The starting design is an 87-residue minibinder that lays its first strand alongside a strand of its target, a bacterial acyl-coenzyme A thioesterase THEM4.

Target sequence: MTSEVRLVARDRRIAGRDGTFEFDPHHCFACGELNEHGLHLQLHTDAERSWAELVLDARFQGWDGVAHGGIVCTILDEVMGWAVIGRGTWGVTARLGVTFRRPIPIGCAIRVEGRVVQENRRAFRAVGDVRDMATDEVLATAEGTFVAVPPEQLERLKERYKVRRTTESADTTERVASASPAGRTS

Starting binder: DVVEAYRLSEESARRLAERFEREPDREVLRIIEELGGERLRPARSGGNTILIVSPETNRLYVIRGRPSEEELRAAIREILKSIERLR

Binder D1, V3 and A5 form backbone hydrogen bonds along target E4, R6, V8 and R10, while binder V3, A5 and Y61 gather around target L7. Further along, binder Y6, L8 and L60 rest against target P25, and binder S9 and S12 hydrogen-bond to target D24. The binder loop from G46 to N48 holds target E36, and the binder's third helix meets target V5.

All structures and effects described here are computed predictions, and none has been confirmed by experiment. Each mutant is made from the best design so far, called the template, and compared with it.

The first mutant combines V3→N and E70→Q, and it ranks worse. Binder V3 lies against target L7 in the paired strand, whereas E70 has no lasting partner. The mutant cannot be placed reliably, but a polar asparagine plausibly suits both the strand and the neighboring leucine less well than valine does.

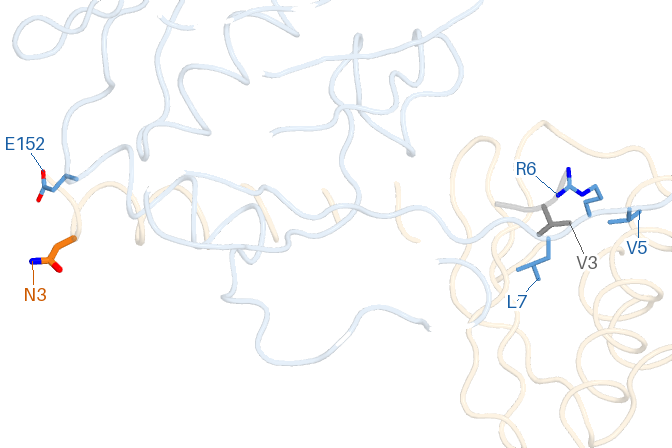
V3→N is overlaid on the template's pose near target V5, R6 and L7, with the old side chain gray, the new one orange and target residues blue. Only one of the repeated predictions is pictured each time, with dashes for its possible hydrogen bonds; the description keeps to bonds found in a majority of the models.

With R7→Y and E78→W, predicted binding is greatly reduced. In the template, binder R7 grazes a mostly acidic patch that includes target E22, D24 and D171, and binder E78 leans on target V5. No dependable pose emerges, so either the lost charges or the added aromatic bulk could be responsible.

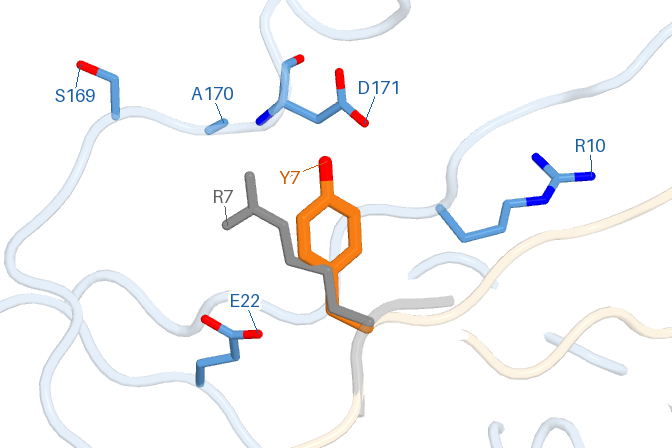
R7→Y is overlaid on the template's pose near target R10, E22 and D171.

The pair A5→D and E11→W leaves predicted binding essentially unchanged, and the template is kept. Binder D5 retains the backbone hydrogen bonds but gives up target L7, which binder E78 now touches. Binder W11 still lies against target K162, without the salt bridge. The surviving backbone bonds and packing may explain the tolerance, though the edits could also offset each other.

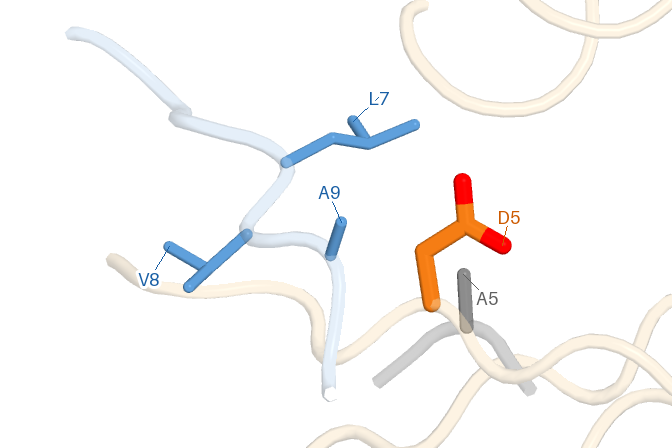
A5→D is shown with target L7, V8 and A9.

A mutant carrying V3→Y and A75→G is predicted to bind worse. Its position on the target is uncertain. Tyrosine may be too large for the place binder V3 occupies beside target L7, and glycine may loosen the third helix where A75 skims target V5. Both replacements of V3 are consistent with a preference for a compact nonpolar residue, although neither is tested alone.

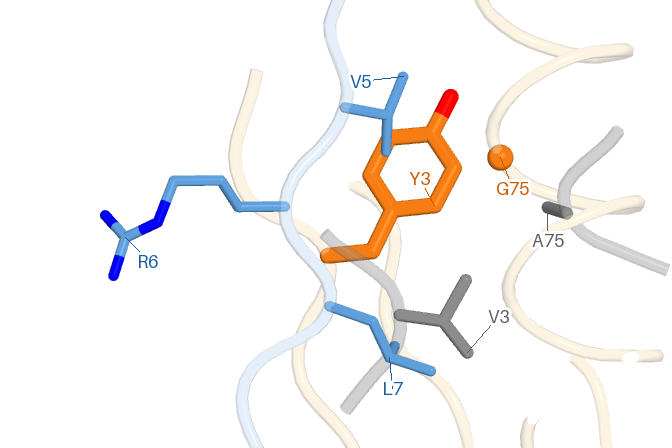
V3→Y and A75→G are shown with target V5, R6 and L7.

The single edit S82→H ranks far better, and this mutant becomes the template. Serine in the binder's third helix hardly reaches target L7, but the histidine ring packs against it. Binder E78 also meets L7, while binder A74 settles on target V5 and binder A5 on target A9. The larger side chain appears to fill a gap and help seat the helix along the target strand.

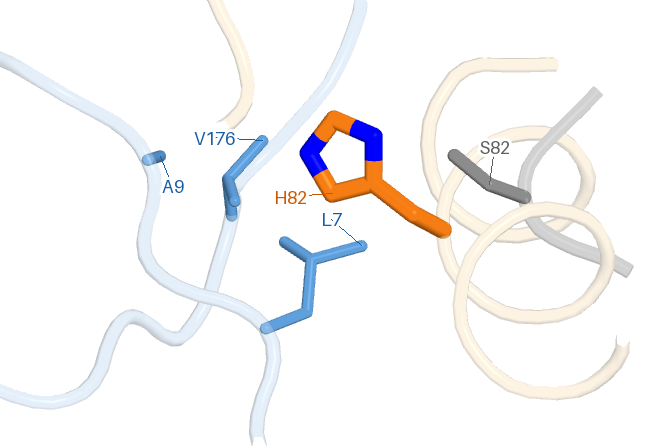
S82→H is shown with target L7, A9 and V176.

V2→W is predicted to weaken binding. Binder V2 touches target V8, and tryptophan adds target R6. However, binder A5 shifts from target A9 back to L7, and binder E78 loses L7. The extra local contact may come at the cost of a poorer fit nearby.

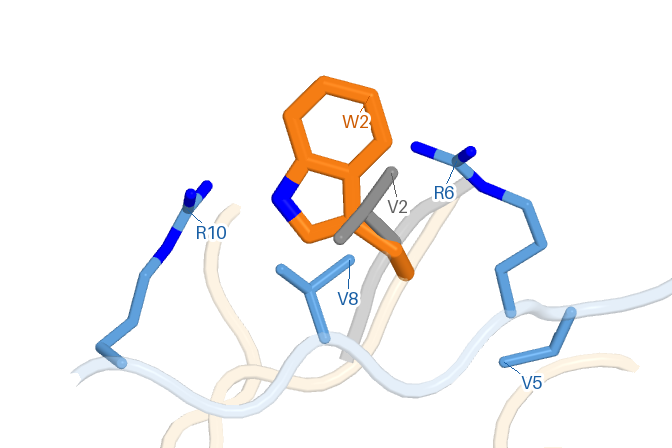
V2→W is shown with target V5, R6, V8 and R10.

After R59→H, the modelled interaction gets weaker. Neither side chain holds a steady contact with the target, so direct contacts do not explain the result. Binder A5 again trades target A9 for L7 and binder E78 leaves L7, which suggests an indirect effect.

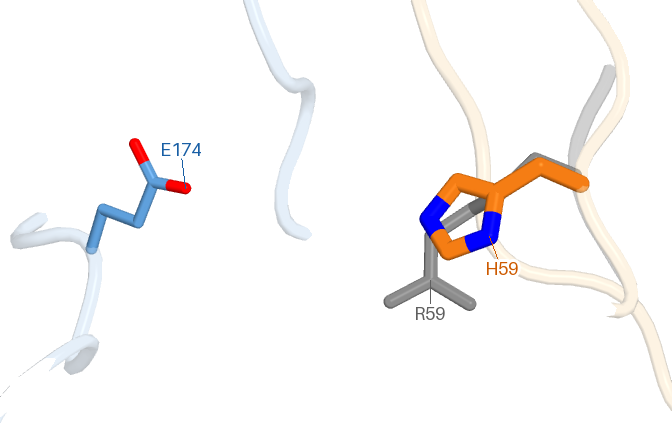
R59→H is shown with target E174.

Together, D1→P and Y61→T rank far worse. In the template, binder D1 makes a backbone hydrogen bond with target R6, and binder Y61 covers target L7. Proline could distort the start of the strand, and threonine is probably too short to replace the ring. Without a trustworthy pose, both explanations remain conjecture.

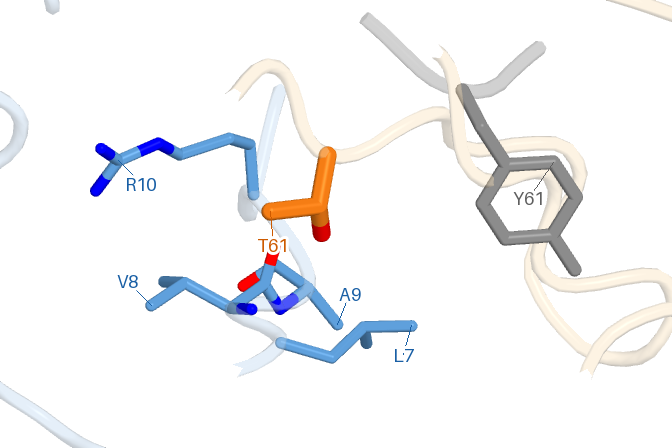
Y61→T is overlaid on the template's pose near target L7, V8, A9 and R10.

Combining D1→M with E4→L reduces predicted binding. Binder M1 adds packing on target V5 and a backbone bond to target E4. Binder L4 still touches target R10 but cannot form the glutamate's salt bridge, and binder A74 and E78 lose target V5 and L7. The missing charge pair is a plausible cause, although the edits are not separated.

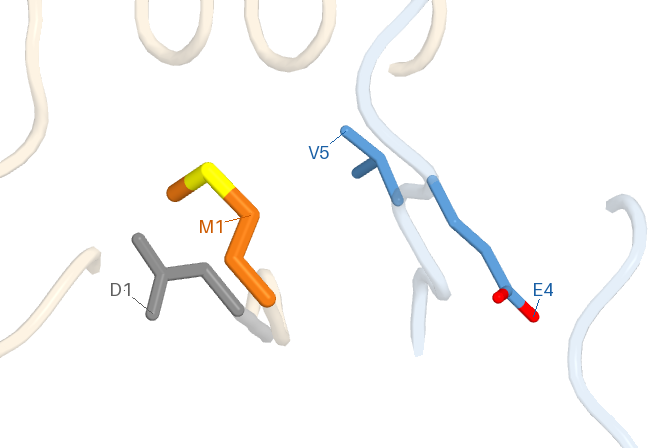
D1→M is shown with target E4 and V5.

The R7→D mutant is predicted to bind far worse. In the current template, binder R7 forms a salt bridge with target E22. Aspartate pairs with target R13 instead and makes a backbone hydrogen bond to target R12, while binder A5, A74 and E78 lose their packing on target A9, V5 and L7. Switching charge partners seems to pull the binder into a less favorable position.

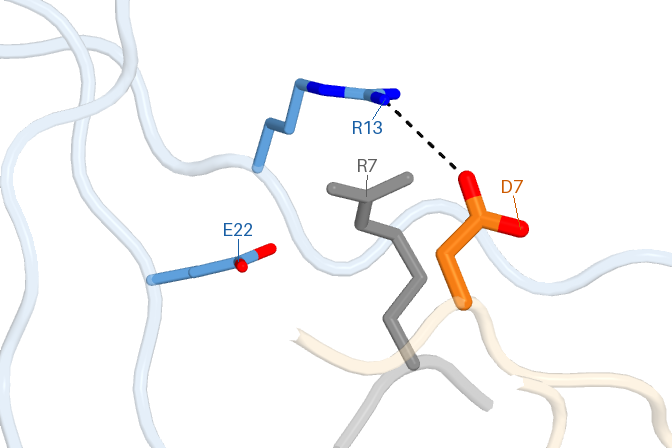
R7→D is shown with target R13 and E22.

When D1→M is paired with R85→E, predicted binding improves, and both edits enter the template. Binder M1 again packs on target V5 and bonds to the backbone of target E4. Binder R85 had no stable partner, whereas E85 forms a salt bridge with target R175; binder E71 also gains a hydrogen bond to target S3. Either edit may contribute, and the result makes E4→L the likelier liability in the earlier methionine mutant.

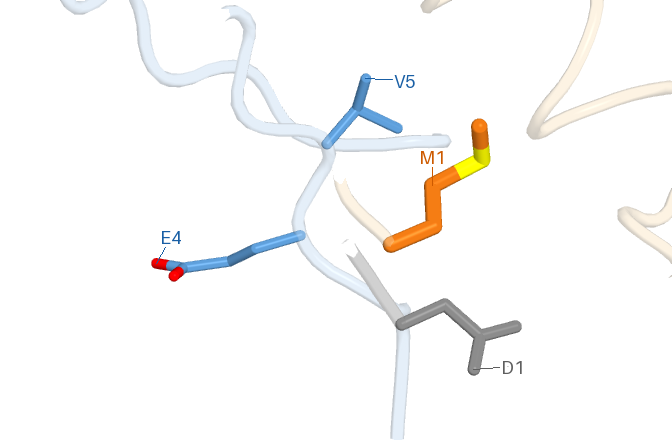
D1→M is shown beside target E4 and V5.

L60→P makes the modelled interaction much weaker. Leucine in the binder's fourth strand rests on target P25, and proline loses that contact. Proline also lacks a backbone amide hydrogen and may disturb the binder's sheet. That would fit the losses further away, including the hydrogen bond from binder H82 to target D171.

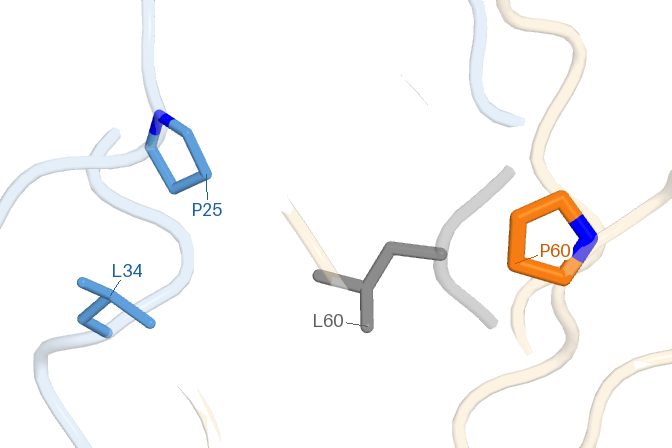
L60→P is shown with target P25 and L34.

The mutant with L16→Y and T49→M ranks better and takes over as the template. Binder T49 only brushes target E36, but the longer, nonpolar methionine packs on target L34. Binder Y16 comes just within reach of target P25 and L34, where leucine made no regular contact, and binder G47 hydrogen-bonds to target E36. Together the edits probably cover this hydrophobic patch more fully.

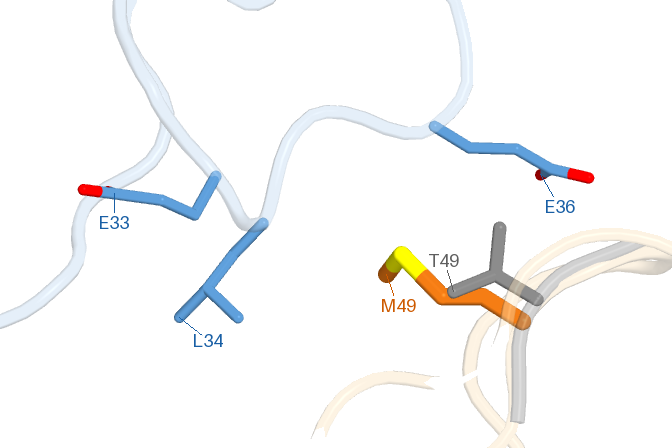
T49→M is shown with target E33, L34 and E36.

Introducing M1→L and A5→V is predicted to weaken binding. Binder L1 keeps the backbone bonds but loses methionine's contact with target V5. Binder V5 touches target L7 as well as A9, yet binder E70 and A74 lose target P181 and V5. The branched leucine may lack reach, or the valine may crowd the space beside the helix.

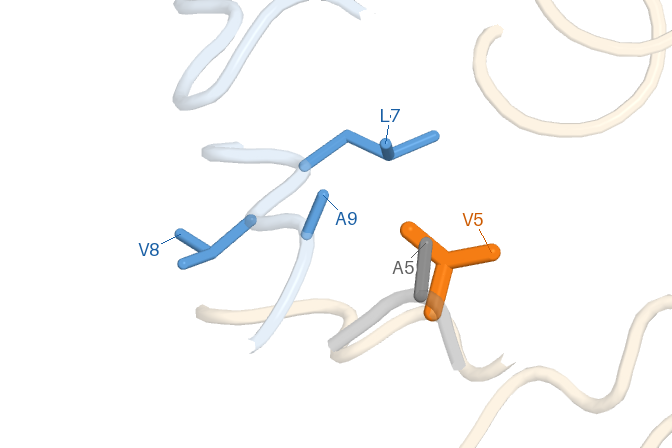
A5→V is shown with target L7, V8 and A9.

With E11→Q and S12→E, the design ranks far worse. In the template, binder E11 forms a salt bridge with target K162, and binder S12 hydrogen-bonds to target D24. The mutant has no well-defined placement. Because the salt bridge was lost in the E11→W mutant without evident cost, suspicion falls on placing a larger, negative side chain next to D24, though that edit is not isolated.

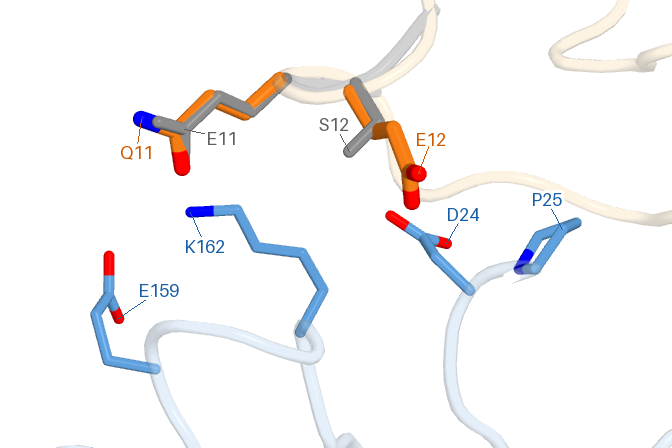
S12→E and E11→Q are overlaid on the template's pose near target D24, P25, E159 and K162.

Predicted binding falls with M1→D and Y6→A. Binder D1 still touches target V5 but loses the backbone bond to target E4. The ring of binder Y6 spans target R10, R12, P25 and E33, a surface that alanine scarcely reaches, and binder E78 and K81 let go of target R175. The vacated space is a likely cost, and the edit at position 1 may add to it.

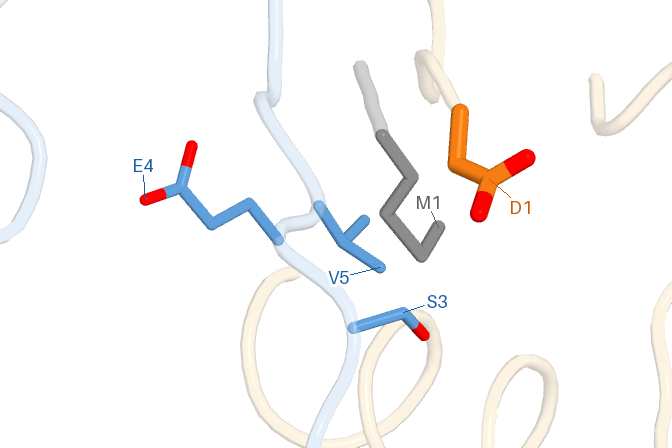
M1→D is shown with target S3, E4 and V5.

Y6→K together with E78→Y is predicted to weaken binding greatly. No reliable complex is obtained, so only the template offers clues. Lysine would replace the binder's ring with a positive charge near target R10 and R12. Binder E78 packs on target L7 and A177 and pairs with target R175, a salt bridge that tyrosine cannot make.

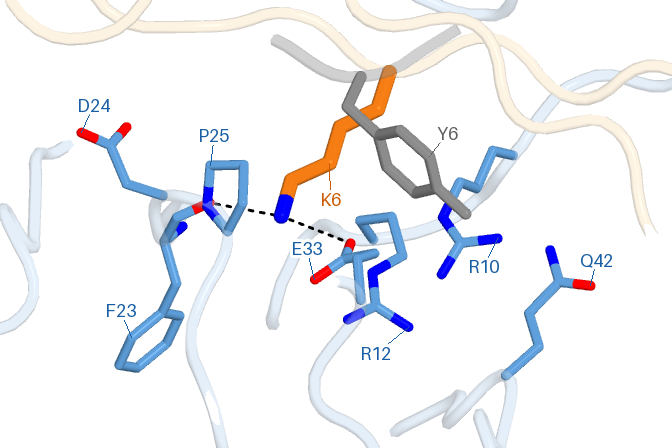
Y6→K is shown with target R10, R12, P25 and E33.

On its own, Y16→I ranks worse. The light contact of binder Y16 with target P25 and L34 disappears, and binder E70 and A74 lose target P181 and A179. Like the original leucine, isoleucine makes no steady contact, which suggests that tyrosine's reach is useful even at the rim of the interface.

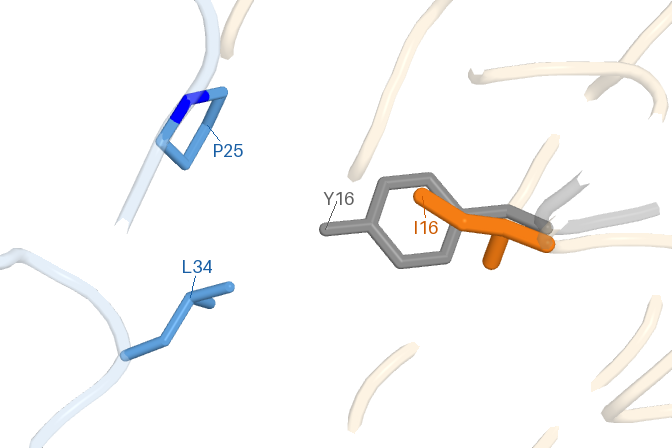
Y16→I is shown with target P25 and L34.

The best design overall carries D1→M, L16→Y, T49→M, S82→H and R85→E. It ranks far better than the start, and its interface is predicted with confidence.

Final binder: MVVEAYRLSEESARRYAERFEREPDREVLRIIEELGGERLRPARSGGNMILIVSPETNRLYVIRGRPSEEELRAAIREILKHIEELR

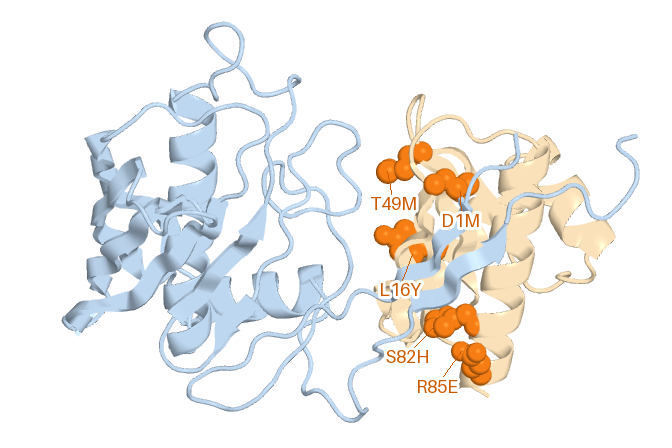
The final complex is shown with the target pale blue, the binder pale orange and the side chains that differ from the start as orange spheres.

Against this target, the predictions favor a binder strand that pairs through positions 1, 3 and 5 with the target backbone from E4 to R10, with nonpolar side chains fitted around target V5, L7 and A9. The preferred set is methionine at binder position 1, valines at 2 and 3, alanine at 5 and tyrosine at 61, though much of this evidence comes from paired edits. The clearest single gain is histidine at 82, which reaches target L7 from the third helix.

Around target P25 and L34, the models favor aromatic residues at binder positions 6 and 16, leucine at 60 and a long nonpolar side chain at 49. The polar positions complement their neighbors: binder E4 faces target R10, binder R7 and R59 reach the acidic patch of target E22 and E168, binder S9 and S12 offer small hydroxyl groups to target D24, and binder E78 and E85 pair with target R175.

The predictions argue against proline at binder position 60, a negative charge at 7, tryptophan at 2, histidine at 59 and isoleucine at 16. With less certainty, they also disfavor an acid at 12, loss of the ring at 6 or 61, and large aromatics at 3 or 78. A new local contact appears to help mainly when the paired strand and the third helix both stay seated on the target.